Interviewer: The starting design is a nanobody against an ArsR family transcriptional regulator, with each chain numbered sequentially rather than by an antibody scheme.

The target: MDESHLLAVVNARHLVDDLQTIRRGWESKITARRNSAVHRVADLLIKHPVINAQLVSDQLHIAIGNVYRYLDPLVEARIIVELTDQGRNRAWRSPEVLSALDAFTERAGRRALFA

The starting binder: EVQLVESGGGLVQPGGSLRLSCAASGGTISTYSVGWFRQAPGKEREFVAAIIPRIGFTAYADSVKGRFTISADNSKNTAYLQMNSLKPEDTAVYYCAKGPSRDSDDWGQGTLVTVSS

The predicted pose of the binder on its target:
């Protein structure tokens, strides 16, 4: 087996394991009811570590006026952090997911996250 | 393939402390996410704590937050679970595992912790 192919598979598995570990850890930090949309936003963050209200509304089919209610518990739990105030274009990021992606990119050498 | 082996269990009085070890062989522990889980007799296995050493991520179950501390020591290729202020309800077999909680049969033998007067 090609050594570079084997390393790519191992690195991808480590990223998946990291993301699942992060998601598991978030379960102990989220206090919302089990069927609350807060949990669906947490799931979305694994795939989209930077979000805004429109993205959440579009992806989860939540009325945009209600999105902020589901972000607040995640901010309080420090699962997401608001980016520097951008006026009407508010956005939030997940530091842990971004860190896992950065670590994956470092292991893969020059592979870009968006490649 | 990395293999993880738990150790450090024993009998301790309520309010006492114990440190569990999760030693890695066949691989480098800092490459992996490591989780601690526990199972009391007749109960489901439950999440206790997790660490991702590469990014400094730790998480704890509510029942142990503030009392337990997970850490990793790369020089000894070992993850640790420091358990303080132990209670009888902490009595269980403790397991460490790679990655998140799994349906898989990756679980080892575990290490027994008994908290009793």
């Amino acid at each position: 087996m090609d050594e570079s192919h084997l390393l790519a598979v191992v690195n991808a598995r480590h990223l998946v394991d990291d993301l699942q570990t992060i998601r598991r850890g978030w379960e102990s930090k989220i206090t919302a009811r089990r069927n609350s949309a807060v949990h669906r936003v947490a799931d979305l963050l694994i795939k989209h570590p930077v979000i805004n209200a429109q993205l959440v509304s579009d992806q989860l089919h939540i009325a945009i006026g209600n999105v902020y209610r589901y972000l607040d518990p995640l901010v309080e739990a420090r699962i997401i952090v608001e980016l520097t105030d951008q006026g009407r274009n508010r956005a939030w990021r997940s530091p842990e997911v971004l860190s896992a992606l950065d670590a994956f990119t470092e292991r893969a050498g020059r592979r870009a996250l968006f490649a | 393939e990395v293999q993880l082996v738990e150790s450090g269990g024993g009998l301790v009085q309520p309010g006492g402390s114990l440190r569990l070890s999760c030693a890695a062989s066949g691989g480098t522990i800092s490459t992996y996410s490591v989780g601690w889980f526990r199972q009391a007799p007749g109960k489901e296995r439950e999440f206790v704590a997790a660490i991702i050493p590469r990014i400094g991520f730790t998480a704890y179950a509510d029942s142990v937050k503030g009392r337990f501390t997970i850490s990793a020591d790369n020089s000894k290729n070992t993850a640790y679970l420091q358990m303080n202020s132990l209670k009888p309800e902490d009595t269980a077999v403790y397991y460490c595992a790679k990655g998140p909680s799994r349906d898989s049969d990756d679980w080892g033998q575990g290490t027994l912790v008994t908290v009793s007067s």

How does it sit?

Designer: All structures and binding effects here are computed estimates, untested by experiment. The binder lies against target helices. In CDR1, Y32 rests on target H14, and S33 hydrogen-bonds to target D18 and T21. In CDR2, I52 and F57 cover target T21 and I22, while R54 pairs with target D18. In CDR3, P100 lies against target D17 and Q20, and R102 forms a salt bridge with that same D17.

Interviewer: Would S101R be worth keeping?

Designer: Not especially; predicted binding barely changes. The CDR3 serine only grazes target R24, and arginine finds no lasting partner, so its charge seems to go unused. The starting design remains the baseline.

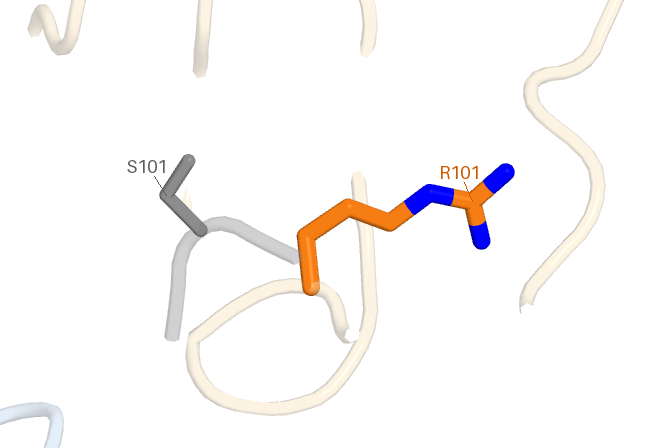
S101R, with the old binder overlaid on the new pose, the old side chain gray and the new orange; target residues, blue in these close-ups, are too distant to appear. In every panel, a dashed line is a polar contact in that particular model; the discussion ignores those that don't recur across predictions.

Interviewer: Does the Y32G variant bind better or worse than the baseline?

Designer: Neither; it is predicted to be about the same. This CDR1 position loses its contact with target H14 and just brushes target D18. Binder R54 and F57 gain contacts with target A103 and G25, which may compensate, although binder I55 leaves target A100.

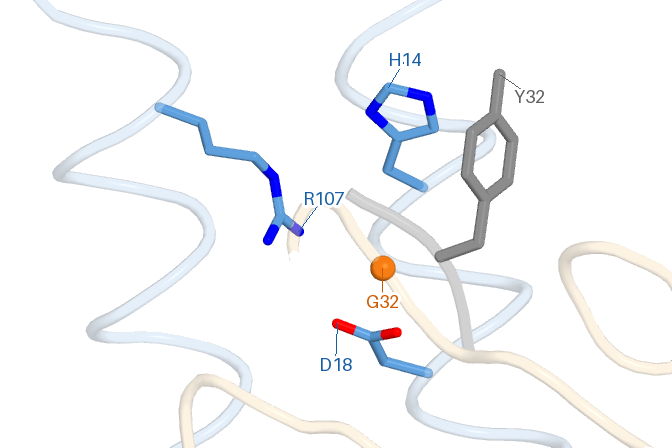
Y32G, with target H14, D18 and R107.

Interviewer: In which direction does I52T move binding?

Designer: Sharply downward in the prediction. The CDR2 isoleucine fits against target D18, T21 and I22. Threonine is shorter and more polar, so it probably covers that patch poorly, but the variant has no reliable pose to inspect.

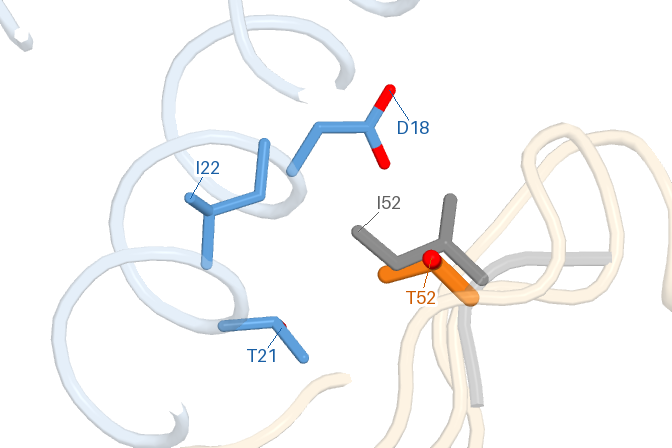
I52T, with target D18, T21 and I22.

Interviewer: Does F57Y make this a weaker binder?

Designer: Yes, weaker as modelled. The CDR2 ring still meets target T21, I22 and E96, and tyrosine adds a hydrogen bond to the I22 backbone. Binder P100 gains target T21, while binder A59 loses target G25. The new bond may not repay the cost of accommodating a hydroxyl on so bulky a side chain.

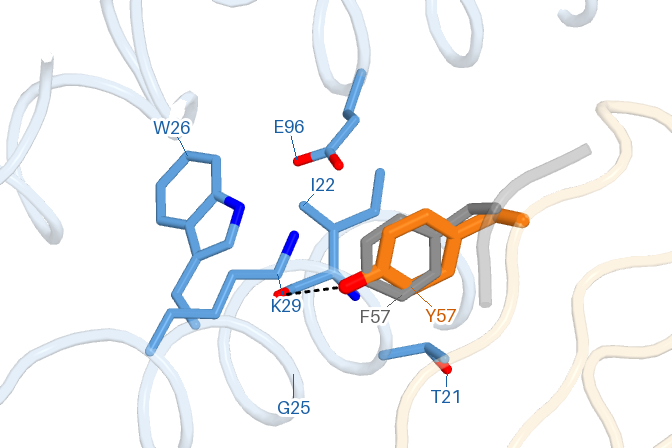
F57Y, with target residues including T21, I22, G25 and E96.

Interviewer: Would G99L help or hurt the interaction?

Designer: It is predicted to hurt badly. This CDR3 glycine lightly touches target D17 and T21, and with leucine the binder cannot be placed with confidence. There may be no room for a side chain, or the loop may need glycine's backbone freedom.

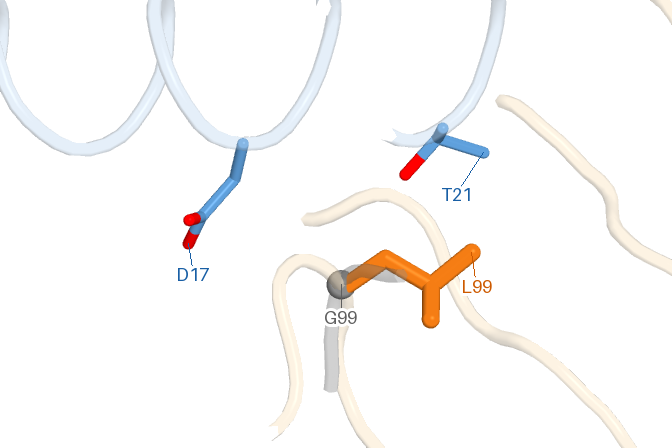
G99L, overlaid on the earlier pose, with target D17 and T21.

Interviewer: Up, down or flat: how does Y32L affect binding?

Designer: Flat, by the prediction. Leucine only skims target H14, where tyrosine rests against it. As with glycine, giving up this CDR1 ring contact appears to cost little, and the baseline stays put.

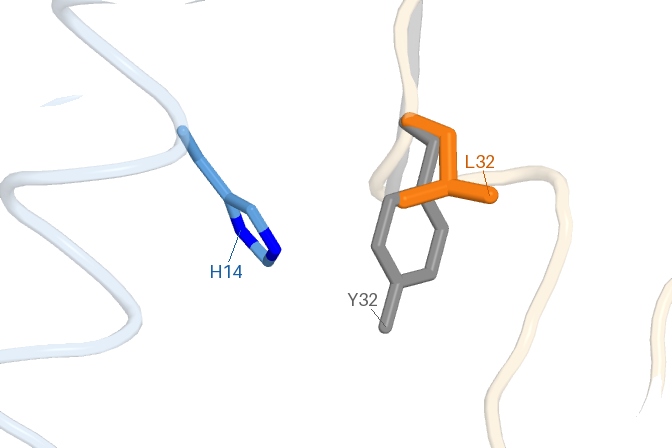
Y32L, with target H14.

Interviewer: Would G99A be worth adopting?

Designer: No, predicted binding declines steeply. Glycine's faint contacts with target D17 and T21 give way to an uncertain pose. Alanine adds only a methyl group, which suggests that leucine's bulk is not the whole problem at this position.

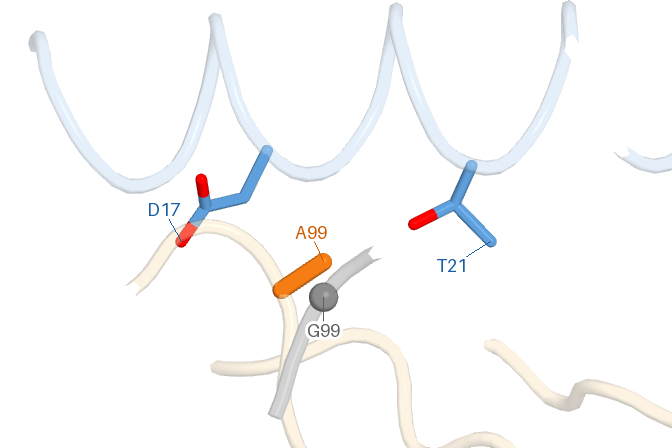
G99A, overlaid on the earlier pose, with target D17 and T21.

Interviewer: Suppose I order P100E. Should I expect better or worse binding?

Designer: Expect much worse. The CDR3 proline sits against target D17 and Q20, whereas the glutamate variant has no dependable pose. Plausibly, losing the ring loosens the loop, and the new negative charge repels target D17.

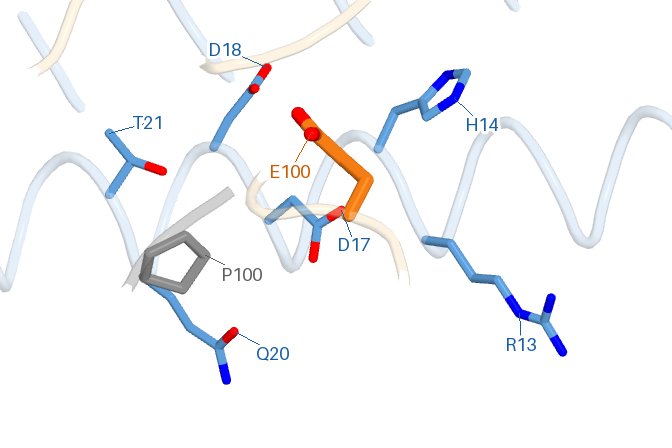
P100E, overlaid on the earlier pose, with target residues including D17, D18 and Q20.

Interviewer: Which way does binding go with T31D?

Designer: Upward; predicted binding improves. The CDR1 threonine hardly reaches target H14. Aspartate hydrogen-bonds to it through the backbone and forms a salt bridge with target R110, so an acid seems to suit this basic patch. Binder R54 also gains a salt bridge with target E106, though it comes near the like charge of R110. T31D joins the baseline.

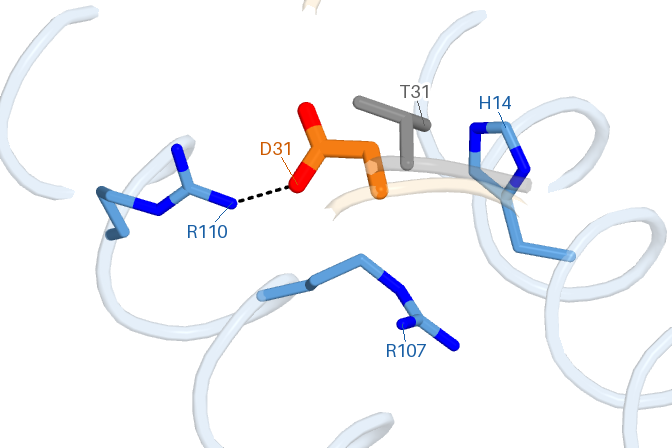
T31D, with target H14, R107 and R110.

Interviewer: Is the binder weaker with F57S?

Designer: No, it is predicted to be stronger. The CDR2 ring's packing against target T21, I22 and E96 is traded for a hydrogen bond to E96. Binder D31 gains contact with target R107, and binder S33 shifts its packing from target T21 to D17, while binder Y60 loses its backbone bond to target S28. A small polar group may fit beside the glutamate better than either aromatic ring. The baseline becomes T31D+F57S.

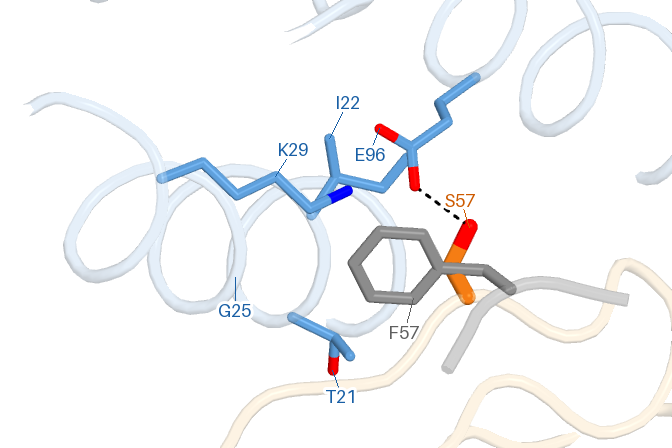
F57S, with target residues including T21, I22 and E96.

Interviewer: Does I52S help or hurt?

Designer: It hurts greatly in the model. Serine hydrogen-bonds to target D18 but gives up isoleucine's packing across D18, T21 and I22. The salt bridges from binder D31 and R54 to target R110 and E106 also disappear. Together with threonine, this points to a need for hydrophobic bulk here.

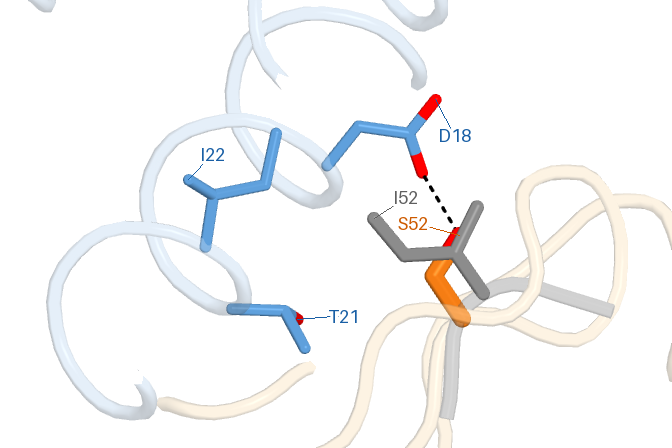
I52S, with target D18, T21 and I22.

Interviewer: Up, down or flat for P100T?

Designer: Down, as computed. In the current baseline, proline touches target D17, Q20 and T21, and its backbone hydrogen-bonds to target R24. Threonine keeps only T21, and binder K98 loses its hydrogen bond to target H14, suggesting that CDR3 sits less snugly.

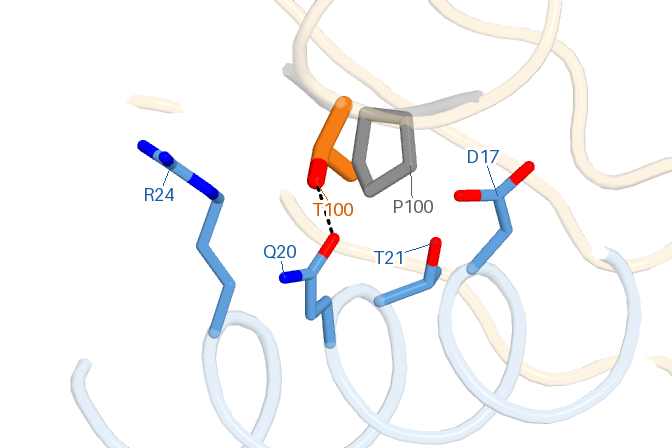
P100T, with target D17, Q20, T21 and R24.

Interviewer: Is P100V a change to keep?

Designer: No, predicted binding declines. Valine holds target Q20 and T21 but loses D17 and the backbone bond to R24, and binder K98 again loses its bond to target H14. A nonpolar side chain of similar size apparently cannot stand in for proline's ring.

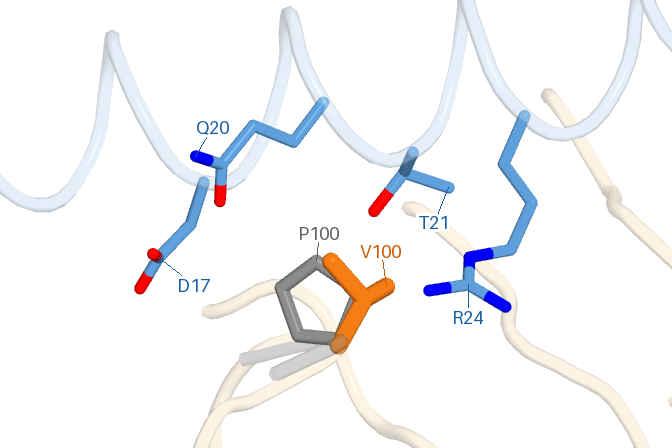
P100V, with target D17, Q20, T21 and R24.

Interviewer: Would an A59Q variant bind better or worse than the baseline?

Designer: Worse; modelled binding drops. Both residues lie against target R24 from CDR2. With glutamine, however, the binder's framework F47 loses contact with R24, and binder S33 loses its packing on target D17 and its bond to T21. The longer side chain may nudge the binder out of position.

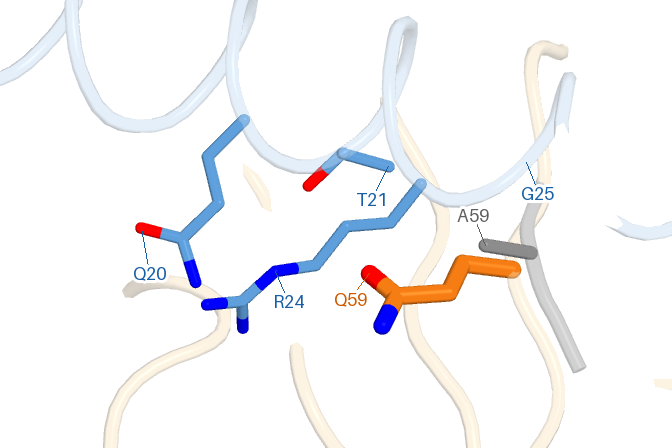
A59Q, with target Q20, T21, R24 and G25.

Interviewer: What direction does binding take with S33D?

Designer: Steeply downward, the model predicts. The CDR1 serine touches target D17 and hydrogen-bonds to D18 and T21. Aspartate keeps similar contacts, now bonding to the D18 backbone, but puts a negative charge beside that acid. Repulsion probably unsettles the loop: binder D31 loses target R107 and R110, and binder Y32 loses target H14.

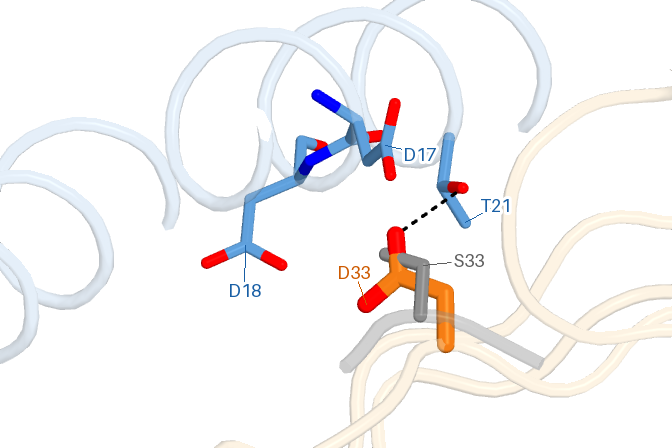
S33D, with target D17, D18 and T21.

Interviewer: Might P100Y make the binder weaker?

Designer: Yes, it is predicted to be weaker. Tyrosine touches target Q20 and hydrogen-bonds to R24, but lacks proline's packing against D17 and T21. Binder S33 also loses contacts with those two residues, so the larger ring may disturb its surroundings.

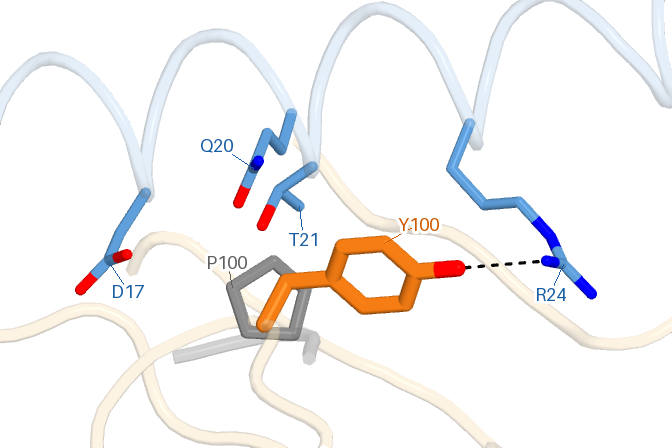
P100Y, with target D17, Q20, T21 and R24.

Interviewer: Would Y32F help or hurt?

Designer: It would help, according to the prediction. Phenylalanine lacks only tyrosine's hydroxyl, and both CDR1 rings rest on target H14, so the contacts do not explain the gain. The baseline becomes T31D+Y32F+F57S.

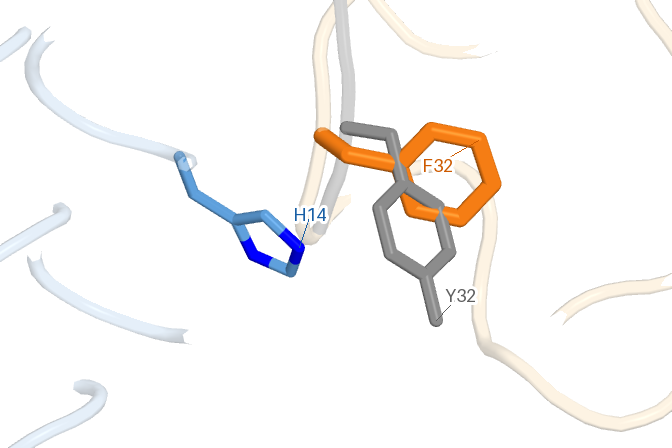
Y32F, with target H14.

Interviewer: Is binding up, down or flat with P100A?

Designer: Far down, as modelled. Alanine retains target T21 and the backbone bond to R24 but loses D17 and Q20. The binder's framework K65 also loses a hydrogen bond to target S28. Alanine probably supplies neither the contact surface nor the rigidity of proline.

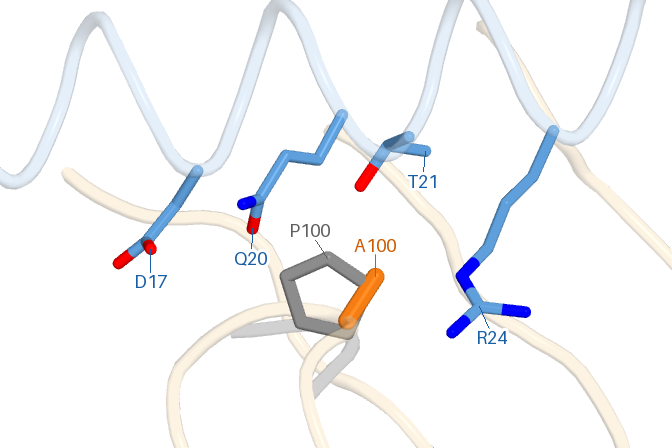
P100A, with target D17, Q20, T21 and R24.

Interviewer: Would G99P be worth keeping?

Designer: No, predicted binding falls heavily. A glancing contact with target D17 becomes one with T21, while binder S33, K65 and K98 lose contacts with target D17, S28 and H14, respectively. Like leucine and alanine, proline may prevent a CDR3 shape that glycine allows.

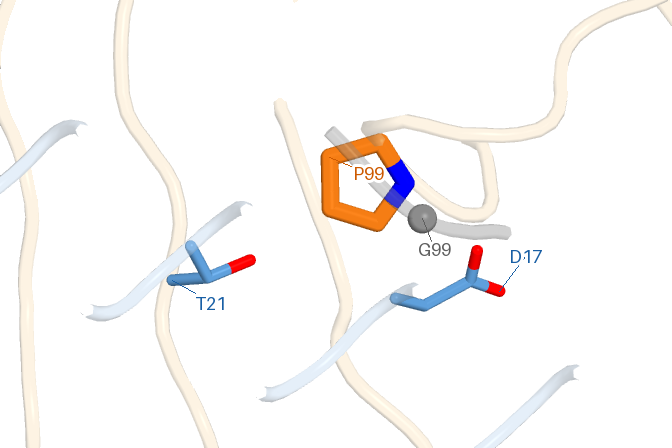
G99P, with target D17 and T21.

Interviewer: Which design comes out best overall?

Designer: T31D+Y32F+F57S, which is predicted to bind far better than the start and has a confidently modelled interface.

Its sequence: EVQLVESGGGLVQPGGSLRLSCAASGGTISDFSVGWFRQAPGKEREFVAAIIPRIGSTAYADSVKGRFTISADNSKNTAYLQMNSLKPEDTAVYYCAKGPSRDSDDWGQGTLVTVSS

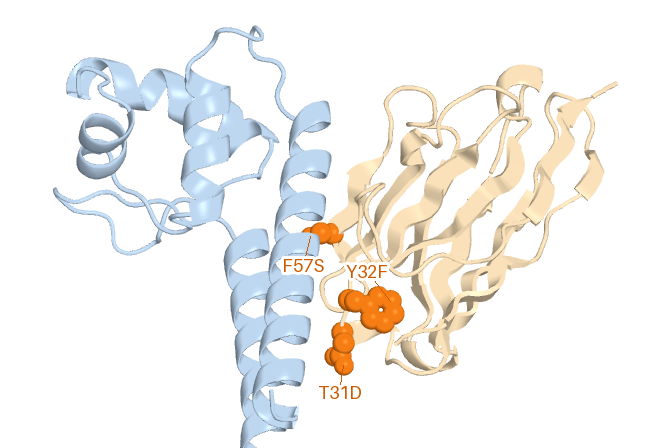
The whole final complex, with the target pale blue, the binder pale orange and the side chains that differ from the start as orange spheres.

Interviewer: What does this target want from a binder?

Designer: The predictions favor a close fit along the target helix from H14 to R24. On the binder, that means hydrophobic I52 over target D18, T21 and I22, a neutral hydrogen-bonding S33 beside target D18, and G99 followed by P100 in CDR3. Around that core, they favor an acid at binder position 31 facing target R110, phenylalanine at 32 against target H14, a small polar residue at 57 for target E96, and alanine over glutamine at 59.

They disfavor acids at binder positions 33 and 100, near target D17 and D18, as well as small polar residues at 52 and tyrosine at 57. Every replacement tried for G99 or P100 also lowers predicted binding, so both are best preserved, even though the glycine itself scarcely touches the target.